Antibody variants against a bacterial PC4 domain protein

A tyrosine on a strand of the target offered the antibody both an aromatic ring to lean against and a hydroxyl capable of hydrogen bonding. The target was a bacterial protein containing a transcriptional coactivator p15 (PC4) C-terminal domain, and the binder was an antibody Fv made of VH and VL chains. All structures and binding effects here were computed, not measured, and should be read as predictions.

Target sequence: MSESIDDLTVEYEENGQVILKELGKIVLSKGAWTTILFRYQEWKPQTSSYGPDKYVIRRYKKVGGEYRQQSKFTISSADQARKIVDALQTWIGEAGQEK

Starting design: VH: EVQLVQSGAEVKKPGASVKVSCKASGYNFEDYIIHWVRQAPGQGLEWIGGILLISDSTYYRRKFQGRVTMTADTSTSTVYMELSSLRSEDTAVYYCARFPHHNGRIKDNNDYWGQGTLVTVSS VL: DVQVTQSPSSLSASVGDRVTITCRSSQSAYKKKGIYFLSWYLHKPGKAPQLLIYDASTRYSGVPDRFSGSGSGTDFTLTISSLQPEDFATYYCLQLVAMLYTFGQGTKVEIK

A model of the two together, with the target as the first chain:
């Protein structure tokens, strides 16, 4: 269990091998809920290499002084990430273009 | 305190599918792999696969590749194993388990098993 | 796939006997720092498997001193120094290689 936001990670090691390699961490919001965007890659045992970038948005709630994950949403490719970014930017632009 | 509680016994016909659940409590669900192991009558223990809950990545024994699907619901701390195209040889007690493990920041040497779920495949 | 072979497949023994079970693998289960991911389980009908030994030689919490594990590389041994009535069961080794977990075929220990 992690007591500070700095301790929150998606990095995971099994048997001396880093299976999920964390490449980036951005805190999107703090408060009653903490939302963090992570960028990571997954080790592929069959090819002995890391796969492409993946992203996950994780939401945490602080309970008894420790952060506990409550939910997550995985963005499984850069192409899916681009689609989300494009869609949100379009809608934000529409709201900002009002009379 | 730590518990793995599985769904109840199932009776299925050949060719059907079965979905067994495993609800975890008493620990931080997403920090671990949940494994599935079965034992057919008169046979040994057989590892089916596991799901790494941080990323929902799955690892299956080759013999089950294409017939097994493992999924998770973080909001309910529940793992599911679905086995399709059932045969009489799939009759077994199915267990979920959490093996002793160290991941770079968590040292955990504990071993926990669900109570087992009997799946019977008969015509 | 890694092959994991236990021997013997079964044995008969009396209370007080010393029992030795071996586990041989087609690939090393090297973990790190001279440690191997090799576990030993005890299994009785109607119950979930019970961990005895992990990391080849470390006794799990609550497991009696009569159980010991040894070995390295591809060859591992479980020893029961003085068999007790509750030890009549089937024993399995479990190995991890490349995110794949493999049980041995099992060794049934029966009362003579």
């Amino acid at each position: 269990m992690s007591e500070s936001i700095d301790d929150l990670t998606v990095e995971y090691e099994e048997n001396g091998q880093v299976i999920l390699k964390e490449l980036g961490k951005i805190v999107l919001s703090k408060g009653a809920w903490t939302t963090i965007l992570f960028r990571y890659q997954e080790w592929k045992p069959q090819t002995s290499s890391y796969g492409p970038d993946k992203y996950v948005i994780r939401r945490y709630k602080k309970v008894g002084g420790e952060y506990r994950q409550q939910s997550k949403f995985t963005i499984s490719s850069a192409d899916q990430a681009r689609k989300i970014v494009d869609a949100l930017q379009t809608w934000i632009g529409e709201a900002g273009q009002e009379k | 305190e730590v518990q793995l509680v599985q769904s109840g016994a199932e009776v299925k016909k050949p060719g059907a599918s079965v979905k067994v659940s495993c609800k975890a409590s008493g620990y931080n669900f997403e920090d671990y792999i949940i494994h599935w192991v079965r034992q057919a009558p008169g046979q040994g223990l057989e590892w089916i696969g596991g799901i790494l809950l941080i990323s929902d990545s799955t690892y299956y024994r080759r013999k089950f590749q294409g017939r097994v699907t493992m999924t998770a619901d973080t909001s309910t701390s529940t793992v599911y194993m679905e086995l399709s195209s059932l045969r009489s040889e799939d009759t077994a007690v199915y267990y979920c388990a959490r093996f002793p493990h160290h991941n770079g920041r968590i040292k955990d040497n504990n071993d926990y098993w669900g109570q087992g779920t009997l799946v019977t495949v008969s015509s | 796939d890694v092959q994991v072979t236990q021997s013997p497949s079964s044995l008969s023994a009396s209370v007080g006997d010393r029992v030795t079970i071996t586990c041989r693998s087609s690939q090393s289960a090297y973990k790190k720092k001279g440690i191997y991911f090799l576990s030993w389980y005890l299994h009785k009908p109607g119950k979930a498997p019970q961990l005895l030994i992990y990391d080849a030689s470390t006794r799990y919490s609550g497991v009696p001193d009569r159980f010991s594990g040894s070995g390295s590389g591809t060859d591992f041994t479980l020893t029961i120094s003085s068999l007790q009535p509750e030890d009549f069961a089937t024993y399995y080794c479990l190995q991890l290689v490349a995110m794949l977990y493999t049980f041995g075929q099992g060794t049934k220990v029966e009362i003579k």

Numbering ran sequentially along each chain and did not follow an antibody scheme. In the starting model, that tyrosine, target Y12, met all three VH loops. CDR-H2 also covered the nonpolar target residues V10 and L20 and made polar contacts with target E42 and K72, while the VL loops lay around target E13, E14, N15, I19 and P45. Each trial was built on and compared with the best variant so far, called the working design.

Trial 1. With VH D56S, in CDR-H2, predicted affinity fell. The aspartate had formed a salt bridge with target K72, which an uncharged serine could not supply. Loss of that charge pairing was a plausible cause, although the variant was not modelled reliably enough to show what the serine did. The starting design remained the working design.

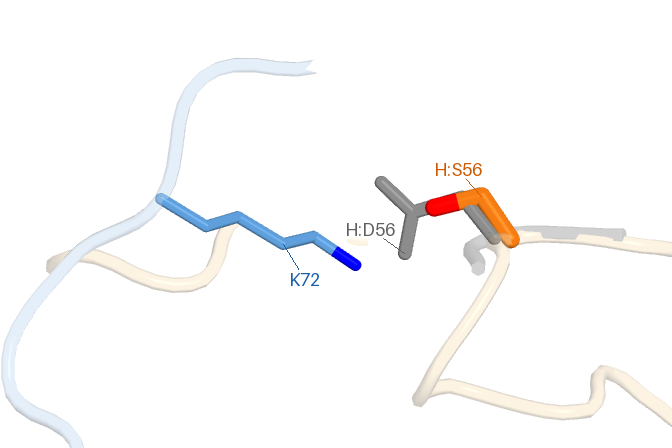
VH D56S is shown beside target K72, with the old side chain in gray, the new one in orange and the target in blue. In every panel, a dashed line is a polar contact in that particular model; the text counts only contacts that most of the models share.

Trial 2. VH L52I/H101S, in CDR-H2 and CDR-H3, was predicted to bind far better. The isoleucine kept the leucine's contacts with target Y12 and L20 and also reached target I19. The histidine had rested against target Y12 and hydrogen bonded to it and to target E14, whereas the serine only grazed them. Elsewhere, the VH S55 backbone gained a hydrogen bond to target T74, and VH D56 and S57 settled against target K72 and E42, respectively. Different branching at 52, reduced bulk at 101, or both may have seated CDR-H2 more closely. Both edits entered the working design.

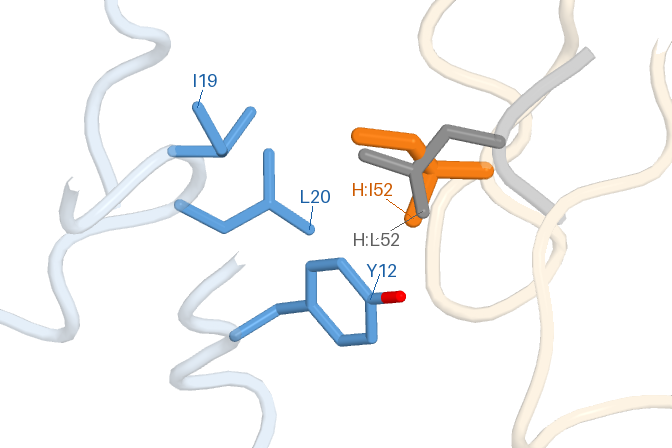
VH L52I is shown with target Y12, I19 and L20.

Trial 3. VH D31A, in CDR-H1, left predicted affinity about the same. Aspartate and alanine each made only marginal contact with target Y12, which suggested that the carboxylate contributed little here. A contact between VL A98 and target P45 disappeared without evident cost. The edit was not kept.

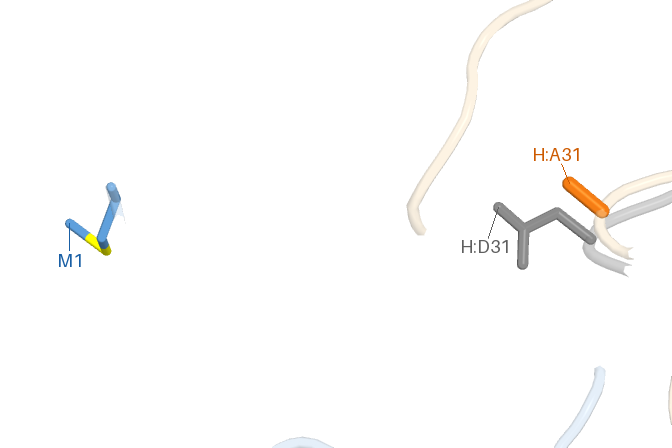
VH D31A is shown with target M1.

Trial 4. VH I54W, in CDR-H2, was predicted to bind worse. The isoleucine had nestled among target V10, Y12 and L20. Tryptophan retained the V10 and Y12 contacts and hydrogen bonded to the backbone of target V10 and E11, but no longer met L20. Hydrogen bonds from VH S55 to target T74 and from VL Y101 to target E14 were also lost. The large ring probably fitted this patch too poorly for its new bonds to compensate, and isoleucine stayed.

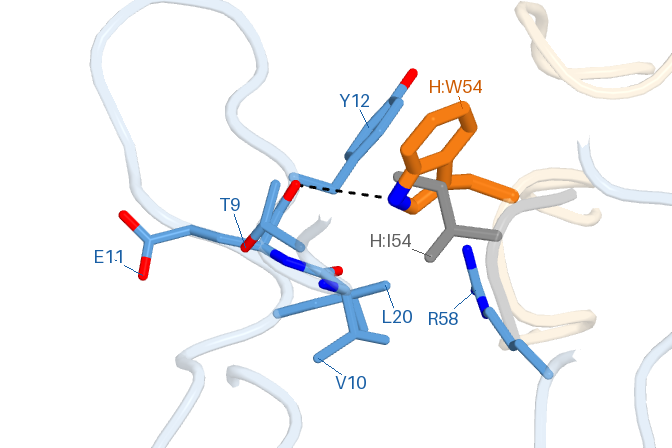
VH I54W is shown among target residues including V10, E11, Y12, L20 and R58.

Trial 5. After VH R105K, in CDR-H3, predicted affinity rose. The arginine had lain against target T9, while the lysine merely skimmed target D7 and T9, so its own contacts did not explain the gain. Nearby, VH H102 formed a backbone-to-backbone hydrogen bond with target N15, although VL gave up some contact with target E14, N15 and P45. A slimmer side chain of the same charge may have let the loop settle differently. The edit was carried forward.

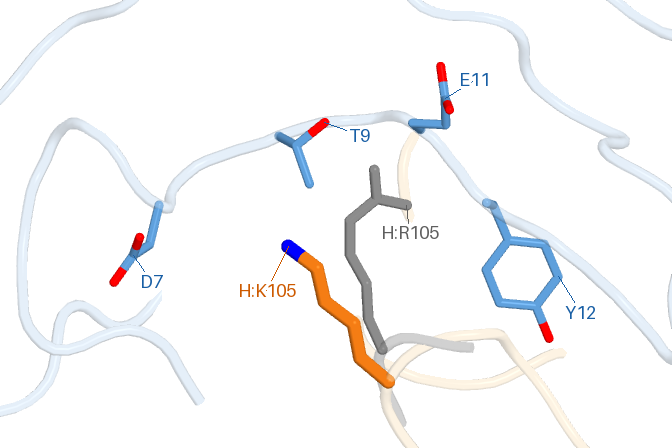
VH R105K is shown with target D7, T9, E11 and Y12.

Trial 6. When VH I52T/VL F37Y changed CDR-H2 and CDR-L1 together, predicted affinity fell sharply. The smaller, more polar threonine kept only a faint contact with target L20, where isoleucine had spanned target Y12, I19 and L20. The VL tyrosine stayed against target N15 and extended to target G16. The binder shifted, losing backbone hydrogen bonds from VH I54 to target R58 and from VH S55 to target T74. Reduced nonpolar contact was a reasonable explanation, but this trial alone could not separate the edits. Neither was kept.

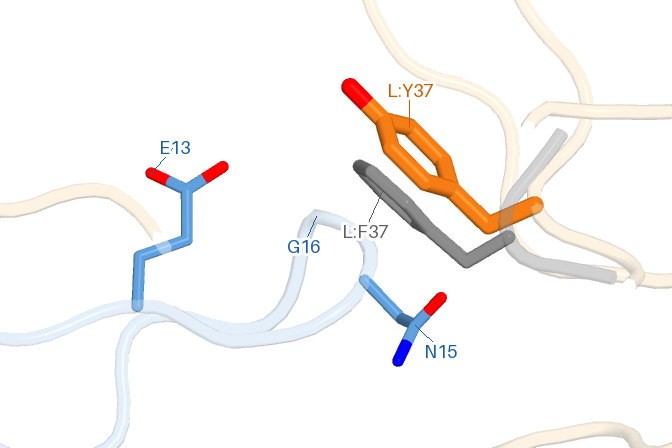
VL F37Y is shown with target E13, N15 and G16, with the old binder laid onto the new pose.

Trial 7. VH N103I, in CDR-H3, was predicted to bind worse. Both side chains lay against target Y12, but VH I33 lost its contact with target E14. Replacing a polar amide with a branched hydrocarbon may have disturbed the loop, though the local contacts gave no clear reason. The working design kept asparagine.

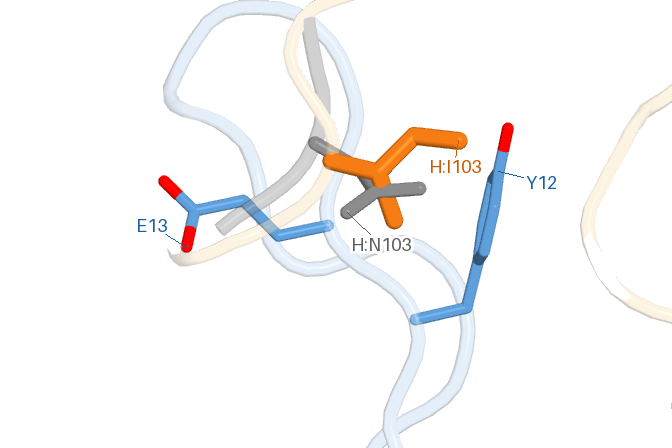
VH N103I is shown with target Y12 and E13.

Trial 8. With VL Y101R, in CDR-L3, predicted affinity held about level. The tyrosine's hydrogen bond to target E14 became a salt bridge, and VL L96 gained contact with the same glutamate. Meanwhile, VH I52 lost touch with target Y12 and I19, and VH I33 with target E14. The charge pairing and the lost packing may have offset each other. Tyrosine was retained.

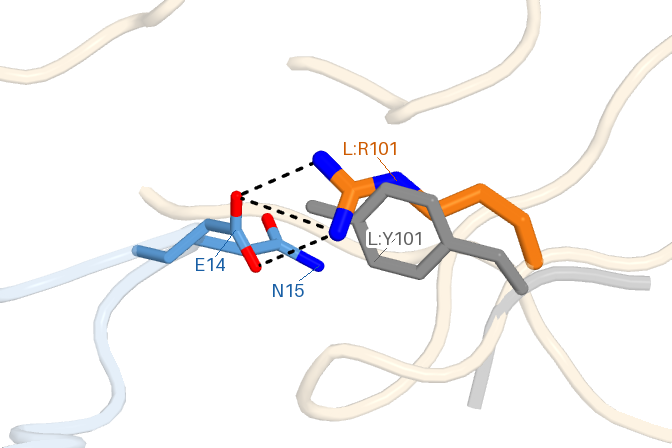
VL Y101R is shown with target E14 and N15.

Trial 9. VH L53W, in CDR-H2, was predicted to bind far worse. The leucine had hydrogen bonded to target K72 through its backbone, whereas the tryptophan scarcely reached that lysine. VH D56 also lost its close fit against K72, and the VL L96 backbone lost a hydrogen bond to target N15. A side chain can matter by positioning its backbone, and the bulky ring probably upset that arrangement. The edit was dropped.

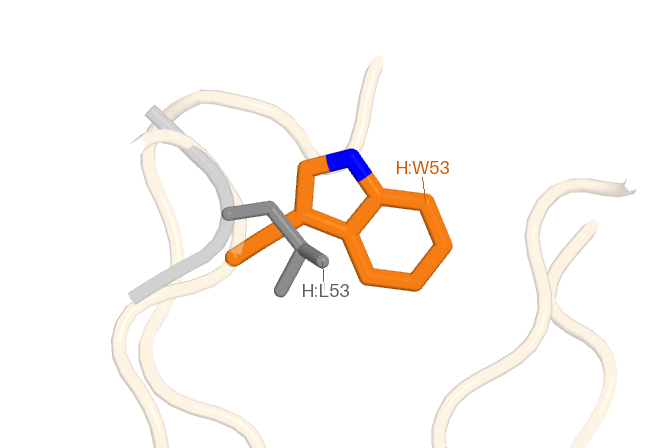
VH L53W is shown with no target residue close enough to be drawn.

Trial 10. VH D31Y, in CDR-H1, brought a fall in predicted affinity. The aspartate had only brushed target Y12, and the tyrosine added similarly glancing contacts with target E3 and Y67. Because alanine had been tolerated here, added bulk seemed a likelier cause than lost charge, but the contacts did not settle it. The working design was unchanged.

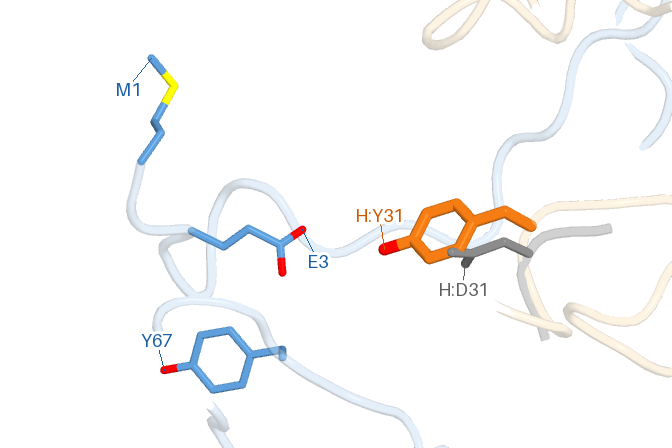
VH D31Y is shown with target M1, E3 and Y67.

Trial 11. VL A98P, in CDR-L3, was predicted to bind better. Proline sat against target Q17, as alanine had. Around target N15, a hydrogen bond from the VL L96 backbone disappeared, and one from VL Y30 to the N15 backbone appeared. Proline restricts backbone rotation, so it may have held the loop in a shape suited to this surface. It joined the working design.

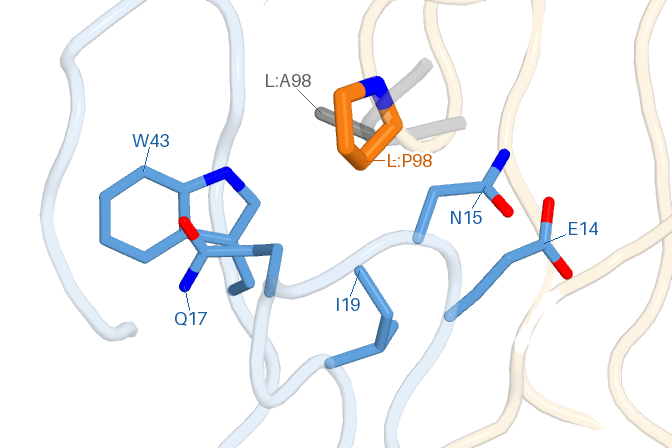
VL A98P is shown with target E14, N15, Q17, I19 and W43.

Trial 12. With VH N103K, in CDR-H3, predicted affinity fell. By now the asparagine only skirted target E13. The lysine hydrogen bonded to the backbone of target T9 but brought its positive charge near target R58. That arginine exchanged its salt bridge with VH E30 for one with VH D31, and VH I52 lost contact with target Y12 and I19. Repulsion may have contributed, although the fall with uncharged isoleucine suggested that the position also preferred a compact polar residue. Asparagine stayed.

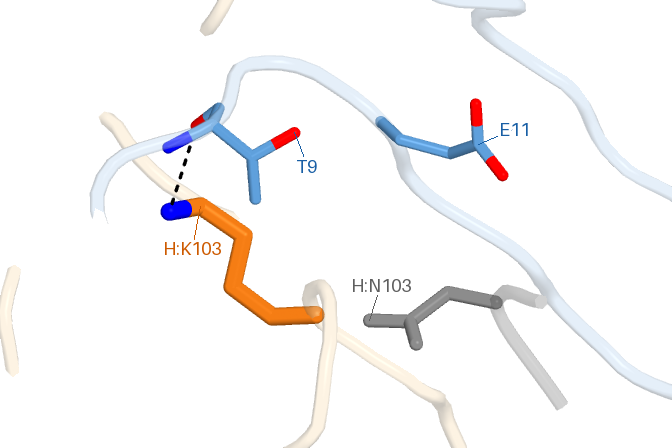
VH N103K is shown with target T9 and E11, with the old binder laid onto the new pose.

Trial 13. VL F37Y, in CDR-L1, made no appreciable difference to predicted affinity. Either ring rested on target N15, and the hydroxyl appeared to add little. This pointed to VH I52T as the likelier source of the loss in trial 6, although the working design had since acquired VL A98P. Phenylalanine was retained.

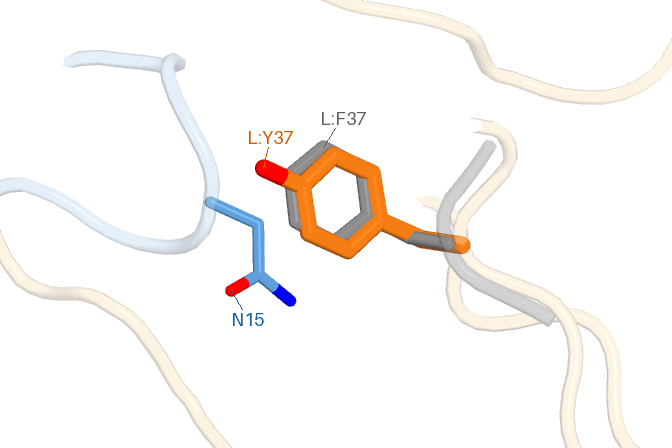
VL F37Y is shown with target N15.

Trial 14. VH I52L/VL Y101G, in CDR-H2 and CDR-L3, was predicted to bind far worse. Leucine kept the contacts with target Y12 and L20 but missed target I19. Glycine, lacking a side chain, gave up the hydrogen bond to target E14 and made no consistent contact. Hydrogen bonds from VH S55, Y59 and H102 to target T74, W43 and N15, respectively, also vanished. Both loops probably lost support, but the share due to each edit was unknown. Neither was carried forward.

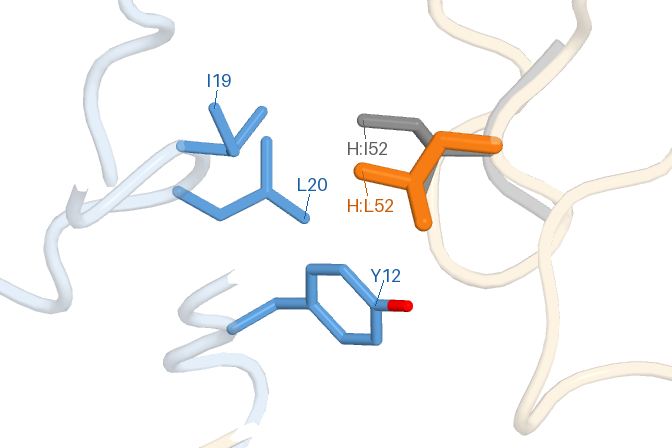
VH I52L is shown with target Y12, I19 and L20.

Trial 15. After VL M99F, in CDR-L3, predicted affinity fell steeply. Phenylalanine preserved the methionine's contact with target I19 and also reached target W43 and P45. However, VL L100 came away from P45, and the hydrogen bonds from VL Y30 to target N15 and from VH S55 to target T74 were lost. The rigid ring may have displaced neighbours that a flexible methionine had accommodated. The edit was not kept.

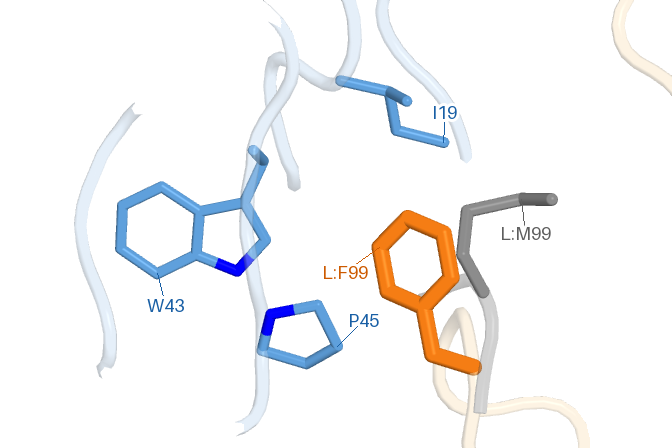
VL M99F is shown with target I19, W43 and P45.

The best design overall was the working design from trial 11, carrying VH L52I/H101S/R105K and VL A98P. It was predicted to bind far better than the start, and its interface was modelled with confidence.

Final design: VH: EVQLVQSGAEVKKPGASVKVSCKASGYNFEDYIIHWVRQAPGQGLEWIGGIILISDSTYYRRKFQGRVTMTADTSTSTVYMELSSLRSEDTAVYYCARFPSHNGKIKDNNDYWGQGTLVTVSS VL: DVQVTQSPSSLSASVGDRVTITCRSSQSAYKKKGIYFLSWYLHKPGKAPQLLIYDASTRYSGVPDRFSGSGSGTDFTLTISSLQPEDFATYYCLQLVPMLYTFGQGTKVEIK

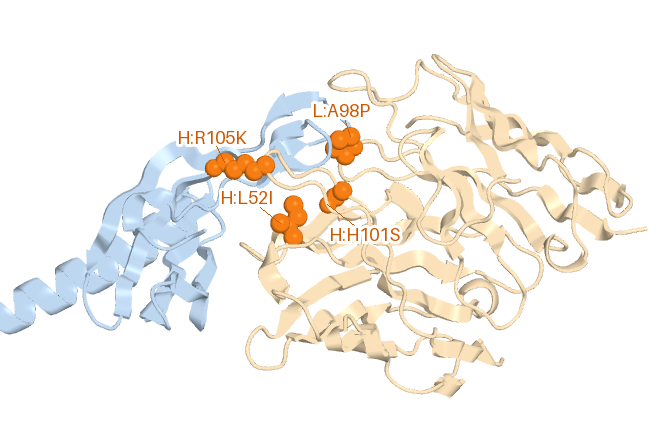
The whole final complex is shown with the target in pale blue, the binder in pale orange and the side chains that differ from the start as orange spheres.

The predictions favored a centre of medium-sized aliphatic side chains, with VH I33, I52 and I54 gathered around target Y12 and the latter two also covering target V10, I19 and L20 between them. Polar contacts bordered this patch. Acidic VH E30 and D56 paired with target K72, and E30 also with target R58. The backbones of VH L53, I54 and S55 bonded to target K72, R58 and T74, while VH S57 and Y59 bonded to target E42 and the W43 backbone.

Along target E14 to I19, the predictions favored a partner for E14 at VL 101, whether tyrosine or arginine, with proline at VL 98 and flexible methionine at VL 99. Phenylalanine and tyrosine served about equally at VL 37. In CDR-H3, the preferred residues were asparagine at VH 103, lysine at VH 105 and serine at VH 101, although that serine was introduced only together with VH L52I.

The changes to avoid, by these predictions, were large aromatic rings at VH 31, 53 and 54 or VL 99, loss of the acid at VH 56, a positive charge at VH 103 near target R58, and probably a smaller polar residue at VH 52. They favored side chains that fitted the nonpolar patch while leaving the surrounding hydrogen bonds in place.